Swaps in an antibody Fv against a Colletotrichum LysM domain-containing protein

Target, possibly a single domain of the protein: MAPPSSHHEQNRPLPRHPPPDMTTTTAAGAGATPSPIQDGMVANCVAFYLVRSGDGCWAISDAKGIALDDFYGWNPAVKTDCTGLQANVYVCVGVAFSK

Starting Fv, numbered sequentially along each chain: VH: QVQLVQSGAEVKKPGASVKVSCKASGYTFTSYWMHWVRQAPGQGLEWMGNIYFGTGYTNYAEKFKNRVTMTRDTSISTAYMELSRLRSDDTAVYYCARFRKGSPDIYWGQGTLVTVSS VL: DIVMTQSPLSLPVTPGEPASISCRSSQNFVNSDGINALEWYLQKPGQSPQLLIYKVSNRASGVPDRFSGSGSGTDFTLKISRVEAEDVGVYYCFQHLRTPATFGQGTKVEIK

This is the structural model for those sequences.
Amino acid sequence: MAPPSSHHEQNRPLPRHPPPDMTTTTAAGAGATPSPIQDGMVANCVAFYLVRSGDGCWAISDAKGIALDDFYGWNPAVKTDCTGLQANVYVCVGVAFSK
Amino acid sequence: QVQLVQSGAEVKKPGASVKVSCKASGYTFTSYWMHWVRQAPGQGLEWMGNIYFGTGYTNYAEKFKNRVTMTRDTSISTAYMELSRLRSDDTAVYYCARFRKGSPDIYWGQGTLVTVSS
Amino acid sequence: DIVMTQSPLSLPVTPGEPASISCRSSQNFVNSDGINALEWYLQKPGQSPQLLIYKVSNRASGVPDRFSGSGSGTDFTLKISRVEAEDVGVYYCFQHLRTPATFGQGTKVEIK
């Protein structure tokens, strides 16, 4: 949450302050999924984030330390332009690997 | 070091289908979006679609939506692009590419020439 | 769809002189988050495209500092401060933040 030490990136607005609490909800036991979620979320999701009003897909991904491309792959209903992100709905922010 | 290695050149007649493969090799493995881009002779680059390797979820450019199928086989780290009902203007080099938004972690295959002629 | 329009489409340059390539998008393709994943590629004759610039202005590893990118909103520029013989090829701008991903038409840079 540092002040903009990134002045050399003047081609975009300064980042908004990240939300102070980006609580991740983990599944209780194998396969438990909180509700509500959007259709098409990956079945092997093990970490969930309840979207808050004003959240963005880059901001969520950056705060969770995940690649934005993975976020979109895990949450196809969000769309790759983030127009499908819904407040008060869970998104996947971490997966278990299974083959 | 990641490499994307594509299948060899193909010659097809109008009306046929072609299936190009793209295998990731070298040290790697995570799920990612694989993109397909083509380039007709003397022309620019044209995005065709992508597939998320982890789930098989696809997005297709509208121009190709009714003729293209993208698939993958996770057990051999290989993506496929199949284009049906070929026409002479489908003659092009077809590339697979791994893009990441906002990152220099980007790889291109060597390209596969598909020639469609009667 | 986001249309990426490059200018010029052909750019003959004397070695050692600067070159500048414009890329304009039909609309701002950055949504709610502020990340701008505008990229520039060079395709040398007979080769696959190679990344030069990512996030508008960041040089990829190994790209000489004579290459620079700038821009915001819908207007973006690639500059080569002193063109060298190895810089010939076709330059593309590219966005892949919005689906479908789209390339500019390409700018052919050649030594005159």
């Amino acid at each position: 949450m540092a002040p903009p030490s990134s002045h050399h990136e003047q081609n975009r607005p300064l980042p908004r302050h990240p939300p102070p609490d980006m609580t991740t909800t983990t599944a209780a036991g194998a396969g438990a999924t909180p509700s509500p979620i959007q259709d098409g979320m990956v079945a092997n999701c093990v970490a969930f984030y309840l979207v808050r009003s004003g959240d963005g897909c880059w901001a969520i991904s950056d705060a969770k330390g995940i690649a934005l491309d993975d976020f979109y792959g895990w949450n196809p209903a969000v769309k790759t332009d983030c127009t499908g992100l819904q407040a008060n709905v869970y998104v996947c922010v971490g997966v278990a690997f299974s083959k | 070091q990641v490499q994307l290695v594509q299948s060899g050149a193909e010659v097809k007649k109008p009306g046929a289908s072609v299936k190009v493969s793209c295998k990731a090799s070298g040290y790697t493995f995570t799920s990612y979006w694989m993109h397909w881009v083509r380039q007709a002779p003397g022309q620019g680059l044209e995005w065709m679609g992508n597939i998320y390797f982890g789930t098989g979820y696809t997005n297709y450019a509208e121009k190709f939506k009714n003729r293209v199928t993208m698939t993958r086989d996770t057990s051999i780290s290989t993506a496929y692009m199949e284009l049906s009902r070929l026409r002479s203007d489908d003659t092009a080099v077809y590339y697979c590419a791994r893009f990441r938004k906002g990152s220099p972690d980007i790889y291109w295959g060597q390209g596969t020439l598909v020639t469609v002629s009667s | 769809d986001i249309v990426m329009t490059q200018s010029p489409l052909s750019l003959p340059v004397t070695p050692g002189e600067p070159a500048s390539i414009s890329c304009r998008s039909s609309q701002n393709f950055v949504n709610s988050d502020g990340i701008n994943a505008l990229e520039w590629y060079l395709q040398k004759p007979g080769q696959s495209p190679q990344l030069l610039i990512y996030k508008v202005s960041n040089r990829a590893s190994g790209v000489p500092d004579r290459f620079s990118g700038s821009g915001s909103g819908t207007d973006f520029t690639l500059k080569i401060s002193r063109v060298e013989a190895e810089d010939v090829g076709v330059y593309y701008c590219f966005q892949h933040l919005r689906t479908p991903a789209t390339f500019g038409q390409g700018t052919k840079v050649e030594i005159k």

All structures and outcomes here are computed, with each effect read from a comparison of predicted interfaces rather than from an experiment.

Light D33N + light S57P against the target: predicted unfavorable. The swaps remove a negative charge from CDR-L1 and put a proline in CDR-L2. Neither this mutant nor the starting Fv docks reliably, so contacts cannot explain the drop. The starting Fv remains the parent, the design to beat.

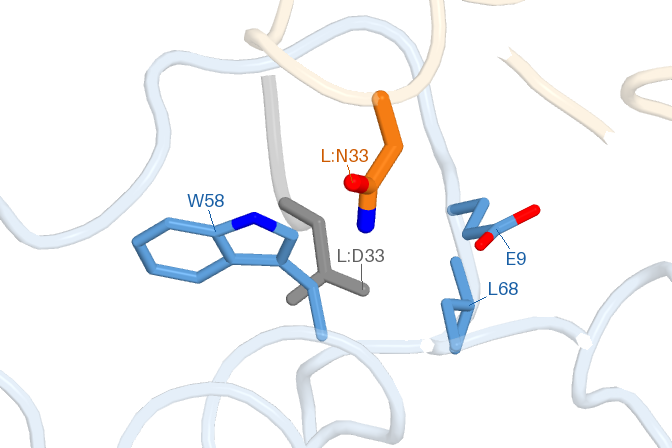
Light D33N near target Glu9, Trp58 and Leu68, with the parent laid onto the mutant's pose, the old side chain gray, the new one orange and target residues blue. Each close-up shows one of several predicted models, with close polar atoms joined by dashes; the description keeps to bonds found in a majority of the models.

Of the parent and heavy F99R + light N31Q, the better predicted binder is the parent. An aromatic ring in CDR-H3 becomes a positive charge and a CDR-L1 amide grows longer, but there is still no dependable pose to interpret.

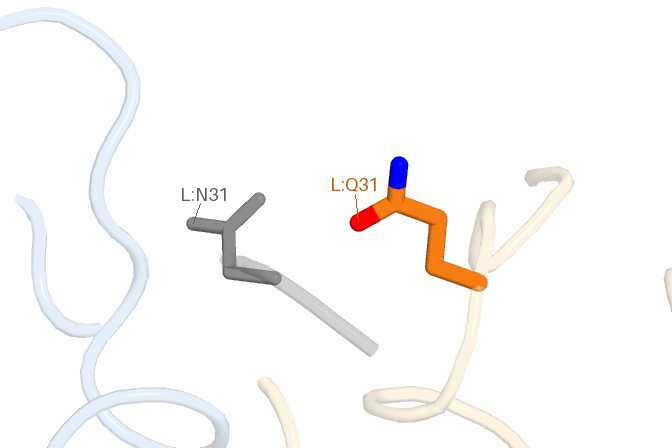
Light N31Q, with the parent laid onto the mutant's pose and no target residue close enough to draw.

Heavy F99N + light N31Q is predicted to be unfavorable for binding. With a neutral amide at heavy 99, the pose remains uncertain. This mutant and the previous one both carry light Gln31 and lose heavy Phe99, so either change could be the cost. The parent stays.

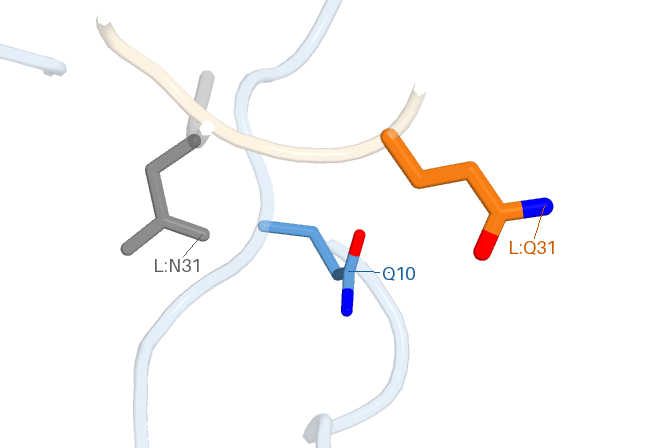
Light N31Q near target Gln10, with the parent laid onto the mutant's pose.

Heavy K101F + light I35Y against the target: strongly favorable in the prediction. A well-defined complex now appears. Heavy Phe101, in CDR-H3, lies against target Leu68, Asp69, Tyr72 and Thr80, and its backbone hydrogen-bonds to Asp69. Light Tyr35, in CDR-L1, rests on target Trp58 and Leu68. Broad rings plausibly cover these largely nonpolar helical surfaces better than a charged lysine and a smaller isoleucine, though their shares cannot be separated. This mutant becomes the parent.

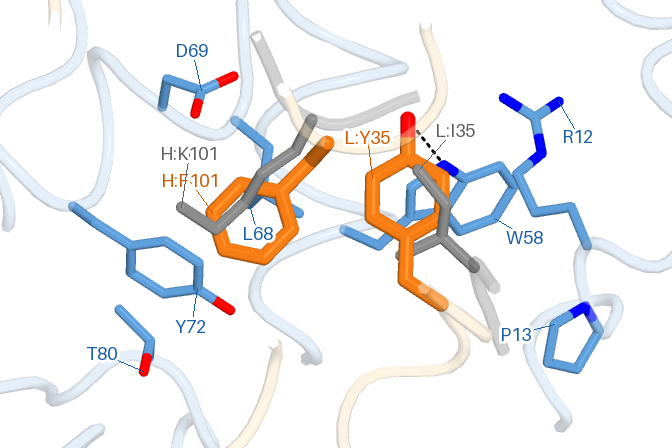
Heavy K101F + light I35Y with target Trp58, Leu68, Asp69, Tyr72 and Thr80.

Between the parent and heavy F101Y + light D33N, the predicted advantage goes to the parent, by a wide margin. The mutant no longer has a reliable pose. In the parent, light Asp33 touches target Trp58 and hydrogen-bonds to the backbone of Cys57 and Trp58. A carboxylate suits exposed backbone NH groups at the start of a helix, and a neutral asparagine may hold them less well. The hydroxyl added at heavy 101 could also be hard to fit where phenylalanine sat.

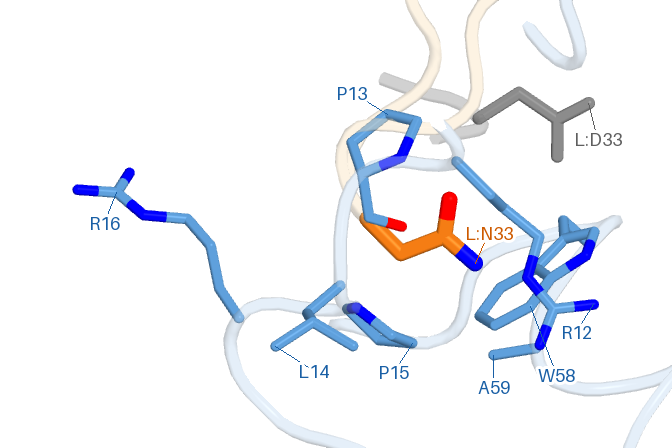
Light D33N near target Arg16, Trp58 and Ala59, with the mutant laid onto the parent's pose.

Heavy Y57S + light G34L is predicted to be very unfavorable for binding. Again the docking becomes uncertain. Heavy Tyr57, in CDR-H2, leans on target Pro76 in the parent, a ring-to-ring contact that serine cannot reproduce. Light Gly34 has no lasting contact, but it sits between Asp33 and Tyr35, where leucine might distort the loop that presents them. The parent stays.

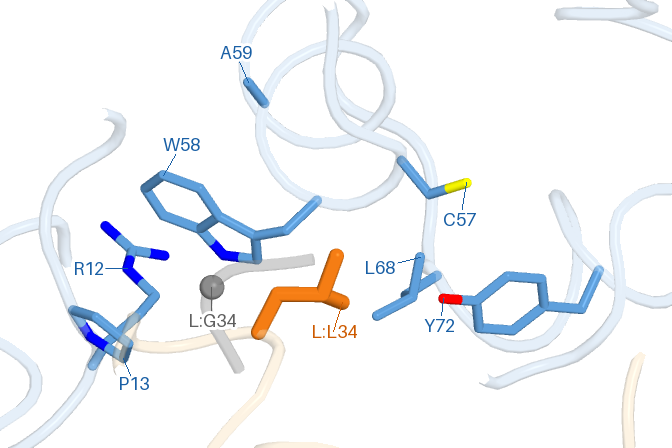
Light G34L near target Cys57, Trp58, Ala59 and Leu68, with the mutant laid onto the parent's pose.

Heavy G102L + light L97N against the target: predicted favorable. Heavy Leu102 reaches target Trp58, adding nonpolar contact where glycine had no steady partner. In CDR-L3, light Asn97 only grazes target Thr80 and Asp81, to which Leu97 made hydrogen bonds through its backbone. As the pose moves, heavy Trp33 meets Thr80 and light Asn31 bonds to the Asp81 backbone. Heavy Thr55 leaves target Val42, heavy Phe101 leaves Thr80, and heavy Arg100 loses its salt bridge to target Asp69. Covering Trp58 may help, but the gain cannot be pinned on one swap. Both carry forward in the new parent.

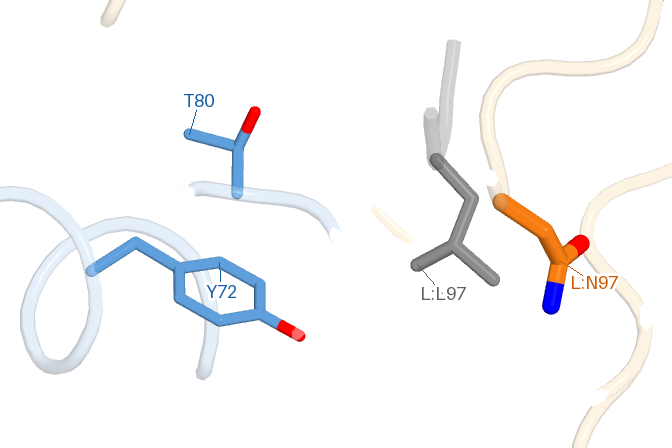
Light L97N with target Tyr72 and Thr80.

Of the parent and heavy Y57H + light N31Y, the one expected to bind better is the parent. Heavy His57 still meets target Pro76. Light Tyr31 keeps the hydrogen bond to the target Asp81 backbone and adds contact with Asp81 and Cys82. However, the Fv shifts, and although it gains some contacts elsewhere, heavy Tyr52 comes away from target Trp74 and light Asp33 loses its bond to the Cys57 backbone. The larger ring at light 31 may gain locally while unseating other anchors.

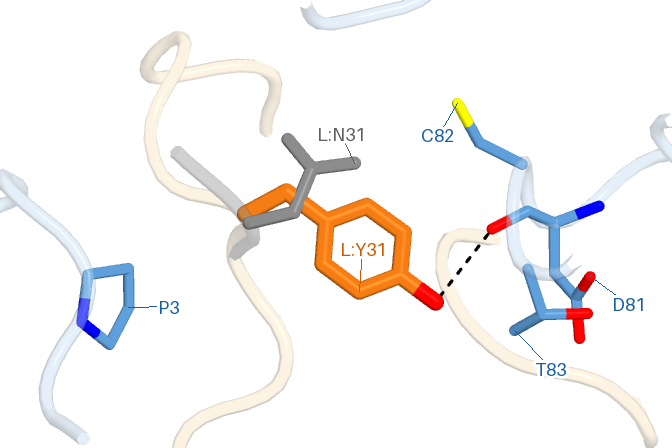
Light N31Y near target Asp81, Cys82 and Thr83, with the parent laid onto the mutant's pose.

Heavy L102W + light Y35K is computed to be unfavorable for binding. Both new side chains still touch target Trp58. The pose changes, giving light Arg98 a salt bridge to target Asp81 and returning heavy Thr55 to Val42, while heavy Trp33 leaves Thr80. These contacts do not clearly explain the drop. Lysine may cover the indole less well than tyrosine, or a tryptophan at heavy 102 may be too bulky. The parent stays.

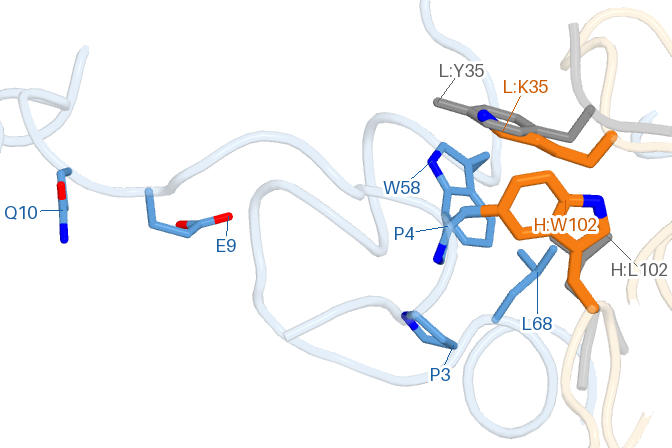
Heavy L102W + light Y35K with target Gln10, Trp58 and Leu68.

Light D33E + light N36Y against the target: predicted favorable. Like Asp33 in this parent, light Glu33 touches target Gly56, Cys57 and Trp58 and bonds to the backbone of Cys57, Trp58 and Ala59. Light 36 has no persistent contact before or after. The differences lie elsewhere: heavy Arg100 regains its salt bridge to target Asp69, heavy Phe101 returns to Thr80, and heavy Thr55 meets Val42. Heavy Trp33 gives up Tyr72 and Thr80, and light Asn31 loses its Asp81 bond. The longer acid may keep hold of the helix while letting the heavy chain settle, though Tyr36 could act indirectly. This mutant is the new parent.

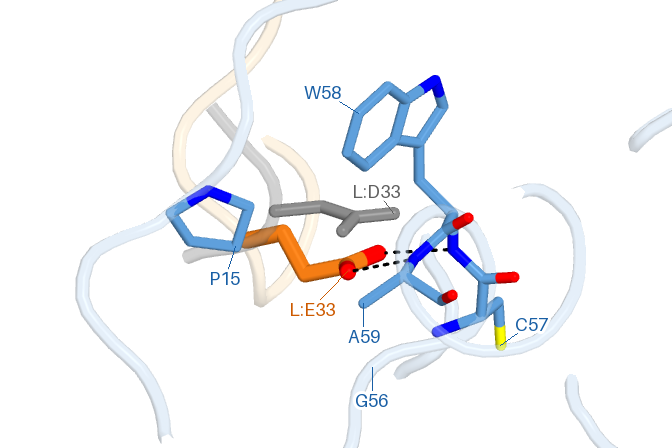
Light D33E with target Gly56, Cys57, Trp58 and Ala59.

Of the parent and heavy F101L + light E33F, the parent is by far the better predicted binder. The mutant cannot be placed with confidence. Phenylalanine at light 33 has no way to accept the backbone hydrogen bonds from target Cys57, Trp58 and Ala59, and leucine at heavy 101 offers less surface to the patch around target Leu68 and Tyr72. Either loss could be enough.

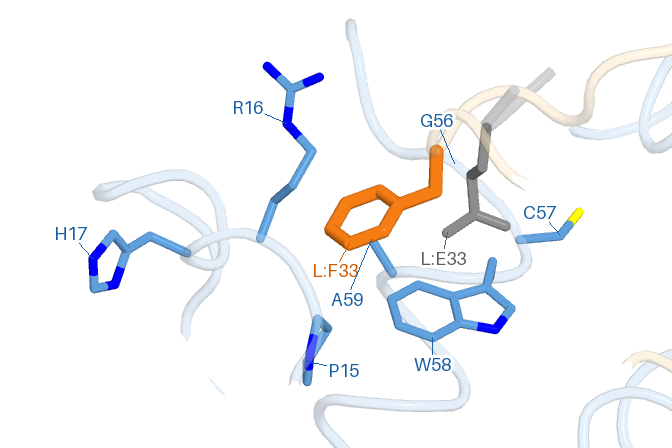
Light E33F with target Gly56, Cys57, Trp58 and Ala59.

Heavy F99L + light N31D is predicted to be favorable for binding. Heavy 99 just brushes target Asp69 with either side chain, and light 31 stays against target Asp81. The contacts do not explain the gain, especially as it puts one acid beside another. Effects on the shape of the loops are possible. Both swaps pass into the new parent.

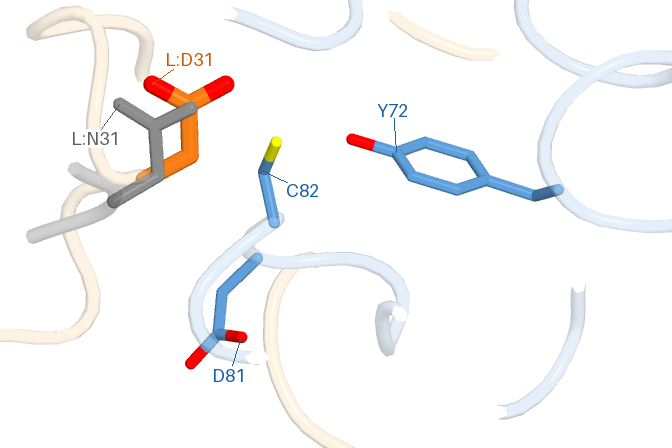
Light N31D with target Tyr72, Asp81 and Cys82.

Light H96N + light R98H against the target: no appreciable predicted effect. Light 96 skims target Thr80 in both designs. With some movement of the pose, light His98 stays against target Asp81 and replaces the arginine's salt bridge with a hydrogen bond. That suggests a polar partner can serve here without a full charge. The parent is kept.

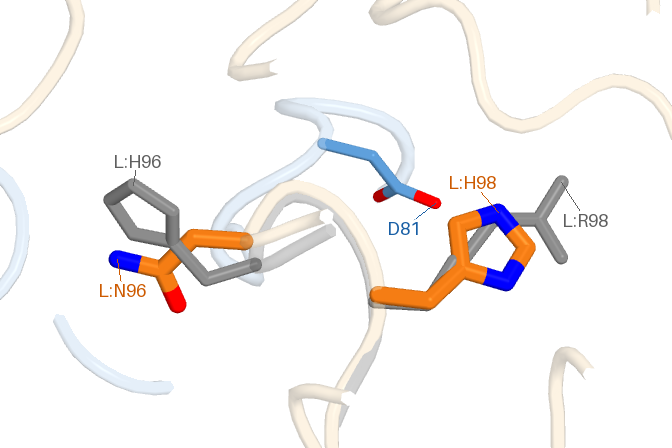
Light H96N + light R98H with target Asp81.

Between the parent and light E33D + light R98Y, the parent is expected to bind much better. Light Asp33 keeps its bonds to the backbone of target Cys57 and Trp58 but loses the one to Ala59. Light Tyr98 lies against target Asp81 with neither arginine's salt bridge nor histidine's hydrogen bond. Aspartate did reach Ala59 in an earlier parent, so its length alone is an incomplete explanation, and the lost polar link to Asp81 may matter too.

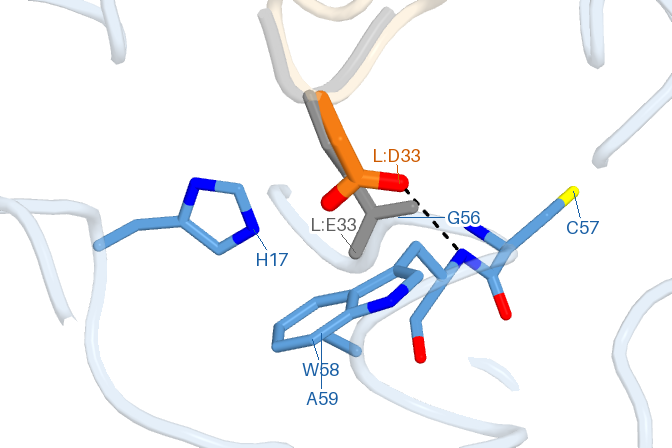
Light E33D with target Gly56, Cys57, Trp58 and Ala59.

Light S32N + light G34L is predicted to be strongly unfavorable for binding. In the parent, light Ser32 makes a backbone-to-backbone hydrogen bond with target Asp81 and nestles against Cys82. Asn32 loses both and only grazes target Asp55, while Leu34 finds no steady partner. The Fv moves, and heavy Thr55, heavy Phe101 and light Asp31 leave target Val42, Thr80 and Asp81, respectively. Both mutants containing G34L fare much worse, which suggests CDR-L1 needs its glycine, although neither tests it alone. The parent stays.

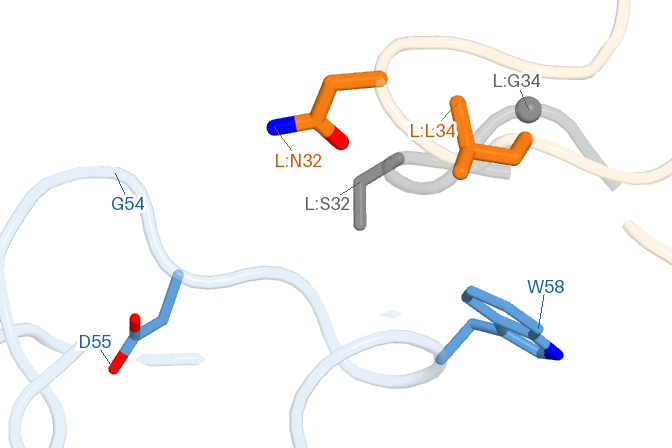
Light S32N + light G34L near target Gly54, Asp55 and Trp58, with the parent laid onto the mutant's pose.

Heavy S31A + heavy Y52L against the target: strongly unfavorable in the prediction. No reliable pose remains. In the parent, heavy Ser31 in CDR-H1 scarcely meets target Asp70, whereas heavy Tyr52 in CDR-H2 lies across Asp70, Gly73 and Trp74 and hydrogen-bonds to Asp70 and Trp74. Leucine lacks both the flat ring and the hydroxyl, making it the likelier cause. The parent is kept.

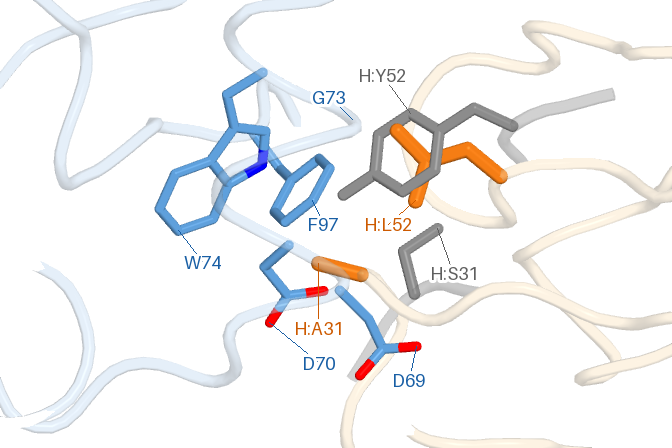
Heavy S31A + heavy Y52L with target Asp69, Asp70, Gly73 and Trp74.

The best design overall carries heavy F99L + K101F + G102L and light N31D + D33E + I35Y + N36Y + L97N. It has a confidently modelled interface and is predicted to bind far better than the starting Fv.

Final Fv: VH: QVQLVQSGAEVKKPGASVKVSCKASGYTFTSYWMHWVRQAPGQGLEWMGNIYFGTGYTNYAEKFKNRVTMTRDTSISTAYMELSRLRSDDTAVYYCARLRFLSPDIYWGQGTLVTVSS VL: DIVMTQSPLSLPVTPGEPASISCRSSQNFVDSEGYYALEWYLQKPGQSPQLLIYKVSNRASGVPDRFSGSGSGTDFTLKISRVEAEDVGVYYCFQHNRTPATFGQGTKVEIK

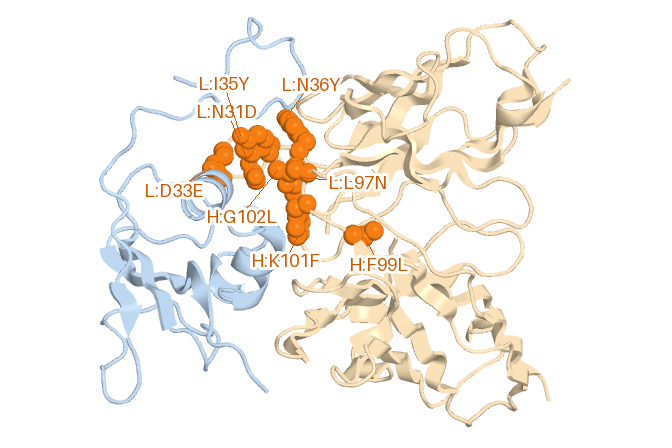
The final complex, with the target pale blue, the Fv pale orange and side chains that differ from the start as orange spheres.

Along the target's helical surface from Leu68 to Pro76, the predictions favor heavy-chain aromatics: Phe101 over Leu68 and Tyr72, Trp33 on Asp69 and Gly73, Tyr52 bonding to Asp70 and Trp74, and Tyr57 on Pro76. Heavy Arg100 supplies a positive charge for target Asp69, and heavy Thr55 touches Val42.

At target Cys57 to Ala59, they favor an acid at light 33 to hold the backbone, with glutamate in the best design, and a tyrosine at light 35 to cover Trp58. At the target loop from Thr80 to Cys82, they favor backbone hydrogen bonds from light Ser32 and Asn97, and a partner for Asp81 at light 98, either arginine or histidine.

The predictions argue against removing the acid at light 33, enlarging light Ser32 or Gly34, replacing heavy Phe101 or Tyr52, and losing the polar link to target Asp81. Every swap was tested in a pair, so these preferences remain inferences.